User: An isoleucine on one of the target's helices sits between two hydrophobic side chains from a nanobody's loops. The target is listed as a lambda phage pyridoxal phosphate dependent enzyme from Shewanella, possibly just one domain of it.

Target sequence: MNKILMSVTNPNGFKLELLLKQLQEEVAEKTARVAHDKSELAEKVKSNNLQIIKLLSEAEALQVESFKLMAAKAPDTGPLGYPRIGK

Starting nanobody: QVQLQESGGGLVQAGGSLRLSCAASGTIDLILTMGWYRQAPGKEREFVATIYLSGSAEYADSVKGRFTISRDNAKNTVYLQMNSLKPEDTAVYYCAVKAFSLDDTSGLRRYWGQGTQVTVSS

The predicted pose of the binder on its target:
Amino acid sequence: MNKILMSVTNPNGFKLELLLKQLQEEVAEKTARVAHDKSELAEKVKSNNLQIIKLLSEAEALQVESFKLMAAKAPDTGPLGYPRIGK
Amino acid sequence: QVQLQESGGGLVQAGGSLRLSCAASGTIDLILTMGWYRQAPGKEREFVATIYLSGSAEYADSVKGRFTISRDNAKNTVYLQMNSLKPEDTAVYYCAVKAFSLDDTSGLRRYWGQGTQVTVSS
């Protein structure tokens, strides 16, 4: 049960928005490797993978928006160590 | 199998504005990123801006605040709005996309346009 995301207890973890960008790229690469398989099952899996990439991009957009909103709430003390959420 | 067509370049006075467009066509199942690079005579090609499928954007420090990138996913088109232009912005501007097609087994690839000249006079 290794933690993946960056946090106080996992400072070398991934920032969520960067992880989501990397996953989009890796799912695209994985899907491209099986492009030659034209079976009905393979076509459905490839279609699902394209949708997965779209959903990952939507998740990325939400994370980016959250950081912008937090920065606007307390823009002058970003490196202070105090959480911007939970006041 | 992806073709890129840039437009919107030209000659403009310093302080002026231009808007570049780049339309992607061909066999495309997904475009992950679209962006702009530039190359001045005798210089290496340099990054200008990129926009992700999510709509998030990254800019080179030299253009941040003056240039705005956007994309229209329905038209497979990327735009670069260039304001407050300086003579240092003079270059050939290249569109680039990272895309793949399910008909191509070579994976995710970067494609380049032919470039459009931007000249900013002082």

How do the two fit together?

Reply: All structures and binding effects here are computed, and none has been measured. Numbering runs sequentially along each chain, without an antibody scheme.

That isoleucine is the target's Ile53, touched by binder Leu30 in CDR1 and Phe100 in CDR3. Nearby, binder Leu102 rests against target Lys46 and Leu50. Binder Lys98 and Glu58 form salt bridges with target Glu25 and Lys21, respectively, while Ser54 and Ser56 in CDR2 hydrogen-bond to target Glu60. This design is the current lead.

User: What does R109K do in CDR3?

Reply: The variant is predicted to bind about as well as the current lead, which stays. Neither arginine nor lysine keeps a steady hold on the target here, and the charge is conserved. Binder Phe100 picks up target Ala32 and binder Leu108 reaches target Glu29, without evident benefit.

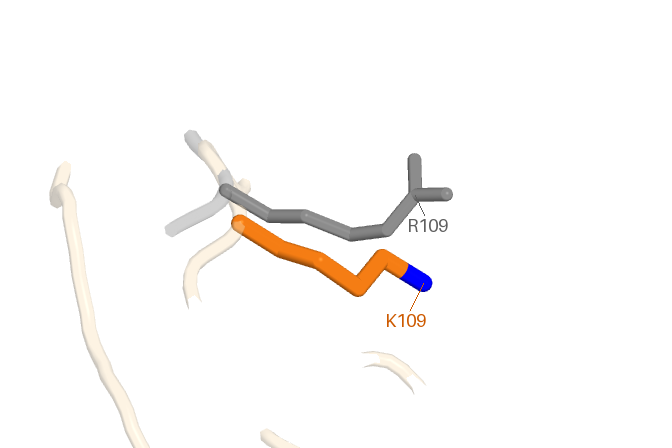
R109K is shown with the old side chain in gray and the new in orange; target residues, blue in these close-ups, are too distant to appear. In every panel, a dashed line is a polar contact in that particular model; the text counts only contacts that most of the models share.

User: And R110P, next door?

Reply: Predicted binding is essentially unchanged, so the replacement is left out. Proline removes a charge and restricts the backbone, but like the arginine it has no lasting contact with the target.

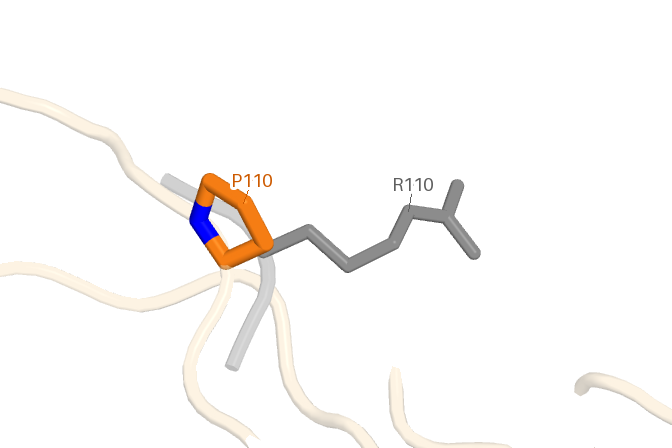
R110P is shown with no target residue near enough to draw.

User: What about K98R and G107V together, both in CDR3?

Reply: The pair makes no real difference to predicted binding, and neither is kept. Arg98 preserves the lysine's salt bridge to target Glu25, adds a hydrogen bond to Gln24 and leans on Lys21. Gly107 grazes target Ala32, whereas valine finds no steady partner. Their separate effects cannot be read from this variant.

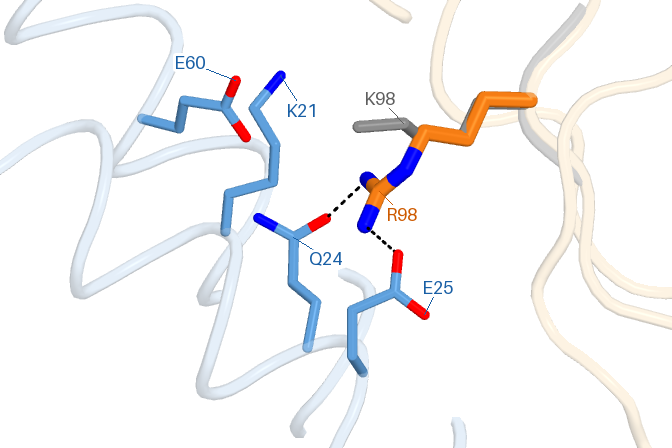
K98R is shown with target Lys21, Gln24, Glu25 and Glu60, the old binder laid onto the new pose.

User: How does L53M fare in CDR2?

Reply: It is predicted to bind about equally well, and leucine stays. Both side chains lie against target Ser57, suggesting that either hydrophobic shape serves. Binder Ser54 gains a backbone hydrogen bond to Ser57 and binder Leu108 touches target Glu29, to little effect.

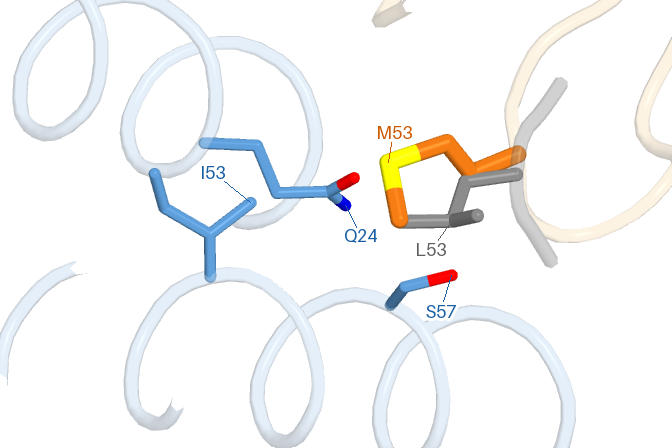
L53M is shown with target Gln24, Ile53 and Ser57.

User: What happens with L30F in CDR1 plus S54D in CDR2?

Reply: This variant is predicted to bind far worse and is discarded. In the current lead, Leu30 touches target Ile53, while Ser54 hydrogen-bonds to target Glu60 and sits against Ala61. The variant cannot be placed reliably, so its contacts are unknown. Phenylalanine might crowd Ile53, and aspartate might repel Glu60, but neither can be singled out.

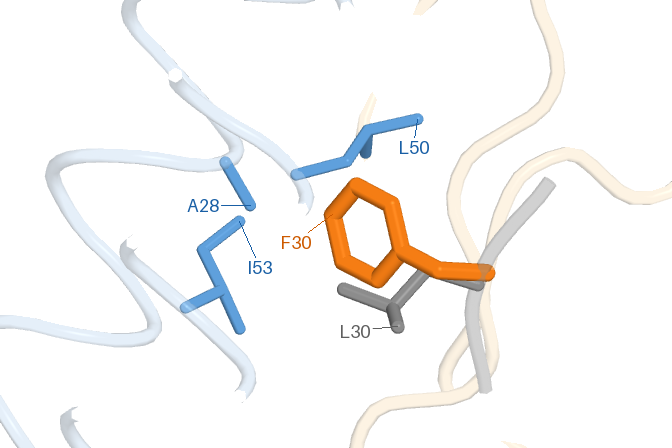
L30F is shown with target Ala28, Leu50 and Ile53, the variant laid onto the earlier design's pose.

User: And L32F in CDR1 with Y52Q in CDR2?

Reply: Together they are predicted to bind more weakly, so the current lead stands. Leu32 touches target Glu25, and phenylalanine extends that to Gln24, Ala28 and Ile53. Gln52 lies against target Lys21, as the tyrosine does. The contacts do not explain the decline, which could come from either replacement or both.

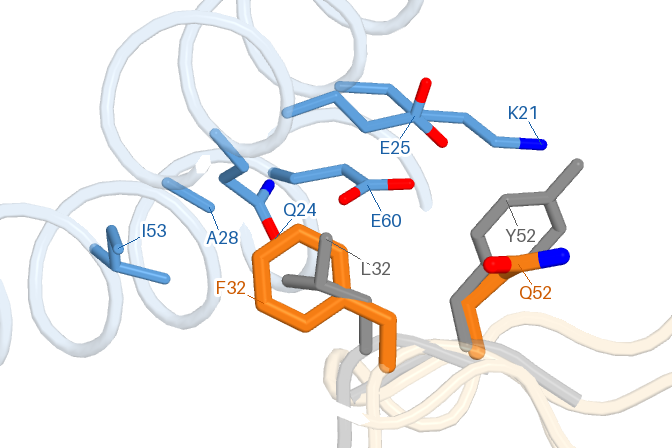
L32F and Y52Q are shown with target Lys21, Gln24, Glu25, Ala28, Ile53 and Glu60.

User: What does F100V do in CDR3?

Reply: It is predicted to bind better and becomes the current lead. Phenylalanine spans target Ala28, Leu50 and Ile53, while valine keeps only Ala28. However, binder Leu30 now reaches target Leu50 and Lys54, and binder Leu102 reaches Thr31. The smaller side chain plausibly lets its neighbors settle against the helices.

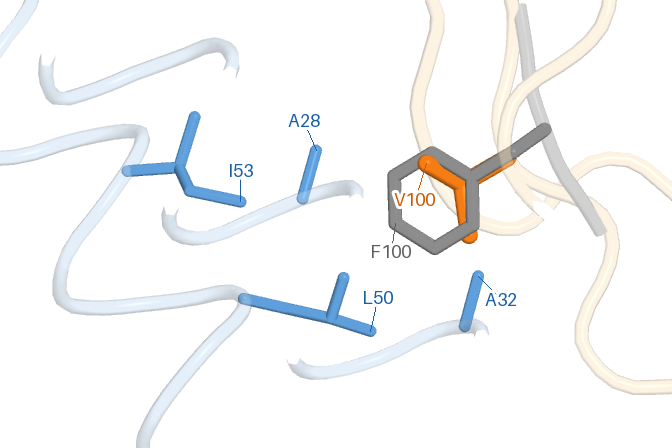
F100V is shown with target Ala28, Ala32, Leu50 and Ile53.

User: How about S56I in CDR2?

Reply: Predicted binding stays about level, and the replacement is not adopted. In the current lead, Ser56 only brushes target Lys21 and Glu60. Isoleucine finds a hydrophobic partner in target Val64, and binder Glu58 regains its salt bridge to Lys21, yet these bring no clear advantage.

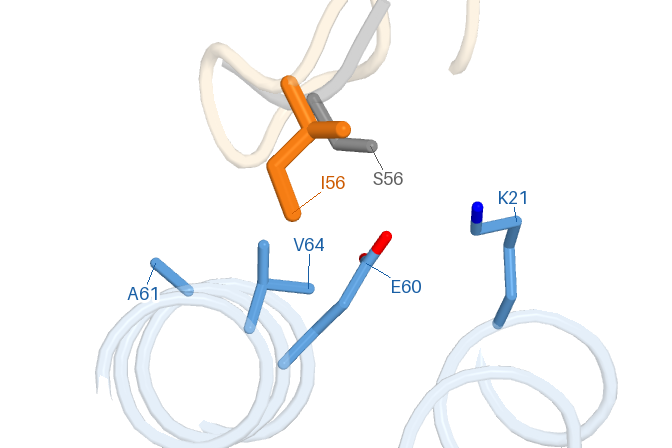
S56I is shown with target Lys21, Glu60, Ala61 and Val64.

User: What does K98R do by itself?

Reply: The variant is predicted to bind much like the current lead, so lysine remains. Either positive side chain forms the salt bridge with target Glu25, and here arginine adds nothing further.

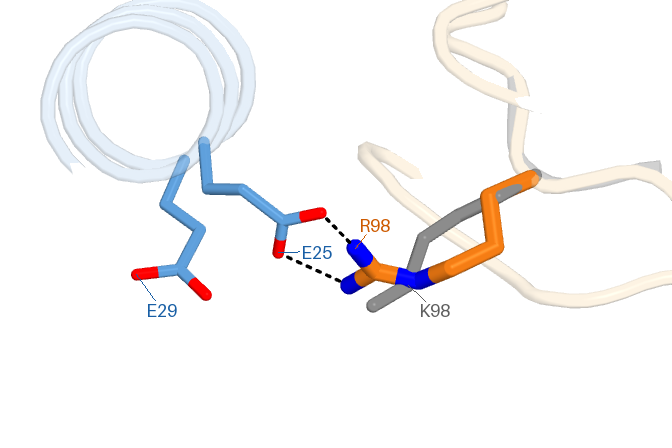
K98R is shown with target Glu25 and Glu29.

User: And S54E in CDR2?

Reply: Weaker binding is predicted, and serine stays. Ser54 fits against target Ser57, Glu60 and Ala61, hydrogen-bonding to Glu60. Glutamate gains a salt bridge to target Lys21 and a backbone hydrogen bond to Ser57, but gives up the bond to Glu60 and puts a negative charge beside it. Repulsion is a likely cause, and would also fit the earlier variant containing S54D.

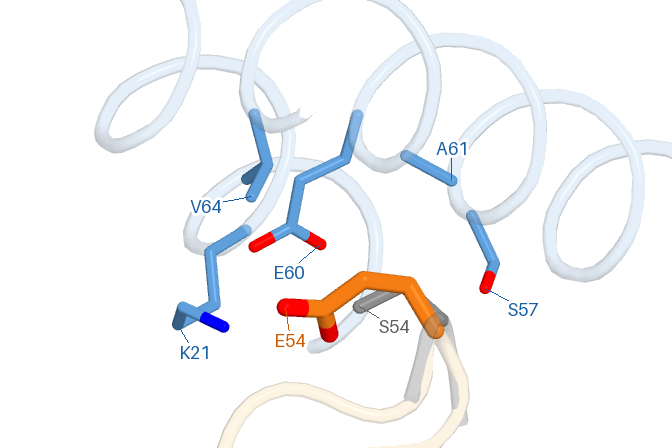
S54E is shown with target Lys21, Ser57, Glu60, Ala61 and Val64.

User: What comes of G107P in CDR3?

Reply: This variant is predicted to bind more tightly and takes over as the current lead. Where glycine skims target Ala32, proline nestles against both Ala32 and Ala35. Binder Asp103 gains a salt bridge to target Lys38, though binder Leu102 loses Thr31. Proline's compact ring may suit the small alanines while stiffening the loop. Valine, tried alongside K98R, makes no such contact, so hydrophobicity alone seems insufficient.

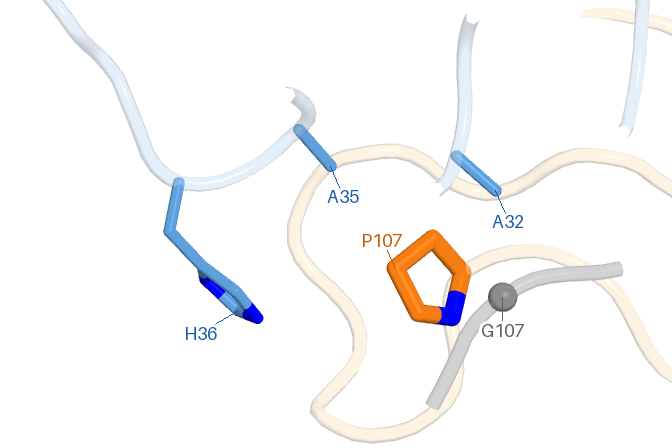
G107P is shown with target Ala32, Ala35 and His36.

User: How does K98R behave with that proline present?

Reply: It leaves predicted binding about the same and is not carried forward. Arginine retains the salt bridge to target Glu25 and also engages Gln24 and Lys21. The pose shifts: binder Asp29 meets target Leu50, Leu32 meets Ile53, and Tyr52 hydrogen-bonds to Glu60. In exchange, binder Leu30 leaves Leu50, Tyr52 leaves Lys21, and Leu53 leaves Ser57. The gains and losses appear to cancel.

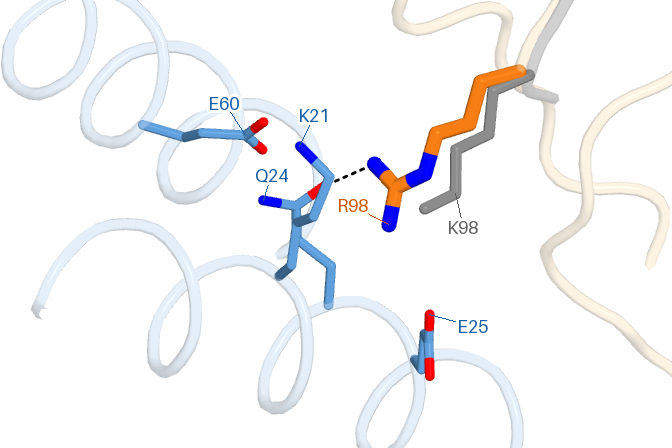
K98R is shown with target Lys21, Gln24, Glu25 and Glu60, the old binder laid onto the new pose.

User: What about E58D in CDR2?

Reply: No appreciable change in binding is predicted, and glutamate stays. In the current lead Glu58 has no persistent target partner, and the shorter aspartate finds none either.

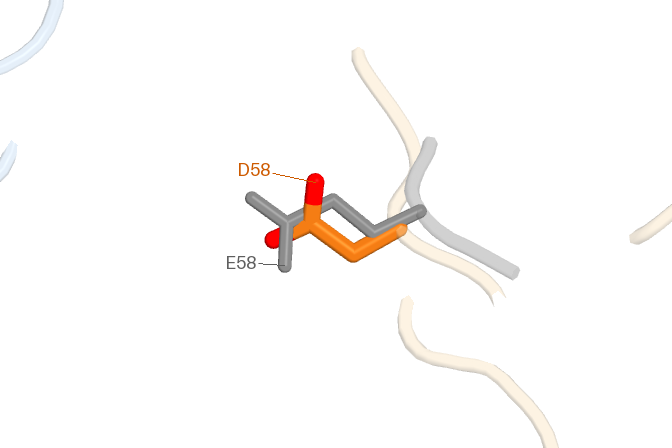
E58D is shown with no target residue within drawing distance.

User: And L102A in CDR3?

Reply: The variant is predicted to bind much more weakly and is dropped. Leucine presses against target Ala35 and Lys46, whereas alanine scarcely reaches Ala35, His36 and Lys38. Binder Leu30 also loses target Lys54, Ser56 its hydrogen bond to Glu60, and Asp103 its salt bridge to Lys38. New contacts from binder Asp29 to Lys46 and from Leu32 to Gln24 and Glu25 do not compensate. Leucine's bulk probably anchors the loop and steadies the wider interface.

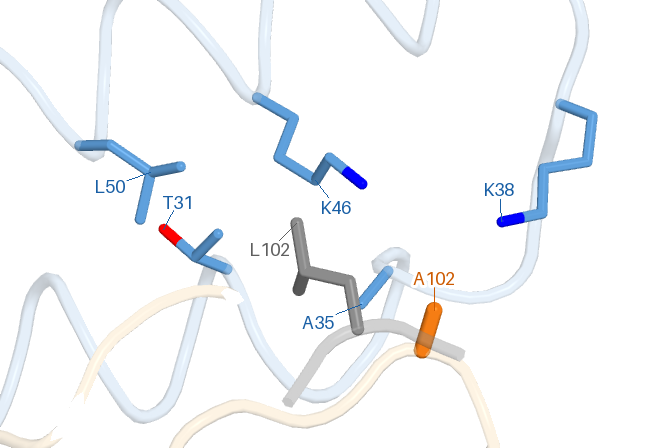
L102A is shown with target Thr31, Ala35, Lys38, Lys46 and Leu50.

User: What does S56W do in CDR2?

Reply: It is predicted to bind worse, leaving the current lead in place. Ser56 now hydrogen-bonds to target Lys21 and Glu60, and tryptophan trades those bonds for contact with Val64 and Lys68. Since isoleucine is tolerated in the earlier lead, the ring's size or shape is a likelier problem than its hydrophobicity.

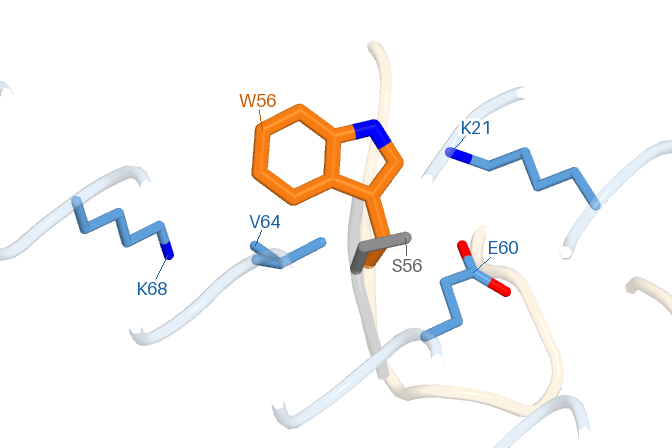
S56W is shown with target Lys21, Glu60, Val64 and Lys68.

User: What if S56I and K98R are combined?

Reply: The combination is predicted to bind better and becomes the current lead. Ile56 exchanges serine's hydrogen bonds for contact with target Ala61, Leu62 and Glu65. Arg98 keeps the Glu25 salt bridge and hydrogen-bonds to Gln24 and the backbone of Lys21, despite lying near that lysine's positive charge.

The pose shifts, bringing binder Asp29 onto target Leu50 and binder Leu32 onto Ile53 and Ser57. Binder Leu30, Tyr52 and Leu53 release Leu50, Lys21 and Ser57, respectively. K98R alone causes a similar rearrangement, so arginine may favor a pose that isoleucine can exploit. Neither helps alone, although S56I is tested singly only before Pro107 is present.

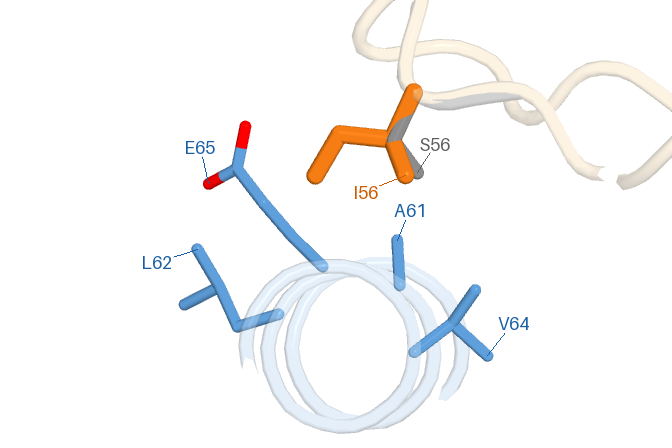
S56I is shown with target Ala61, Leu62, Val64 and Glu65, the old binder laid onto the new pose.

User: Which design is best overall?

Reply: The one carrying S56I, K98R, F100V and G107P. It is predicted to bind far better than the starting nanobody, and its interface is modelled with confidence.

Final sequence: QVQLQESGGGLVQAGGSLRLSCAASGTIDLILTMGWYRQAPGKEREFVATIYLSGIAEYADSVKGRFTISRDNAKNTVYLQMNSLKPEDTAVYYCAVRAVSLDDTSPLRRYWGQGTQVTVSS

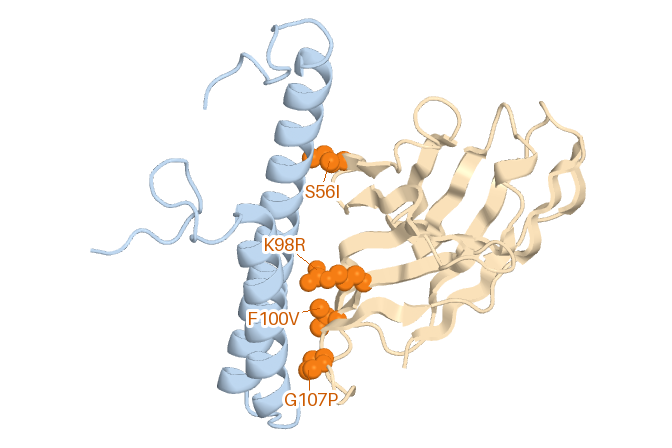
The whole final complex is shown with the target in pale blue, the binder in pale orange and side chains that differ from the start as orange spheres.

User: What does this target want from a binder?

Reply: The predictions favor well-fitted aliphatic side chains along its helices. Binder Leu30, Leu32 and the compact Val100 gather around target Ile53. Position 102 needs leucine's reach toward target Ala35 and Lys46, while proline at 107 suits the surface around Ala32, with binder Leu108 lying along Gln24, Glu25 and Ala28.

They also favor a positive residue at binder position 98, facing target Glu25, and preferably arginine when paired with Ile56 against target Ala61 and Leu62. In that pose, binder Tyr52 supplies the hydrogen bond to target Glu60.

The predictions argue against an acidic residue at binder position 54, tryptophan at 56, alanine at 102 and a return to phenylalanine at 100. L30F and L32F with Y52Q remain suspect, though each is seen only in a paired variant. The replacements tried at 53, 58, 109 and 110 make little predicted difference.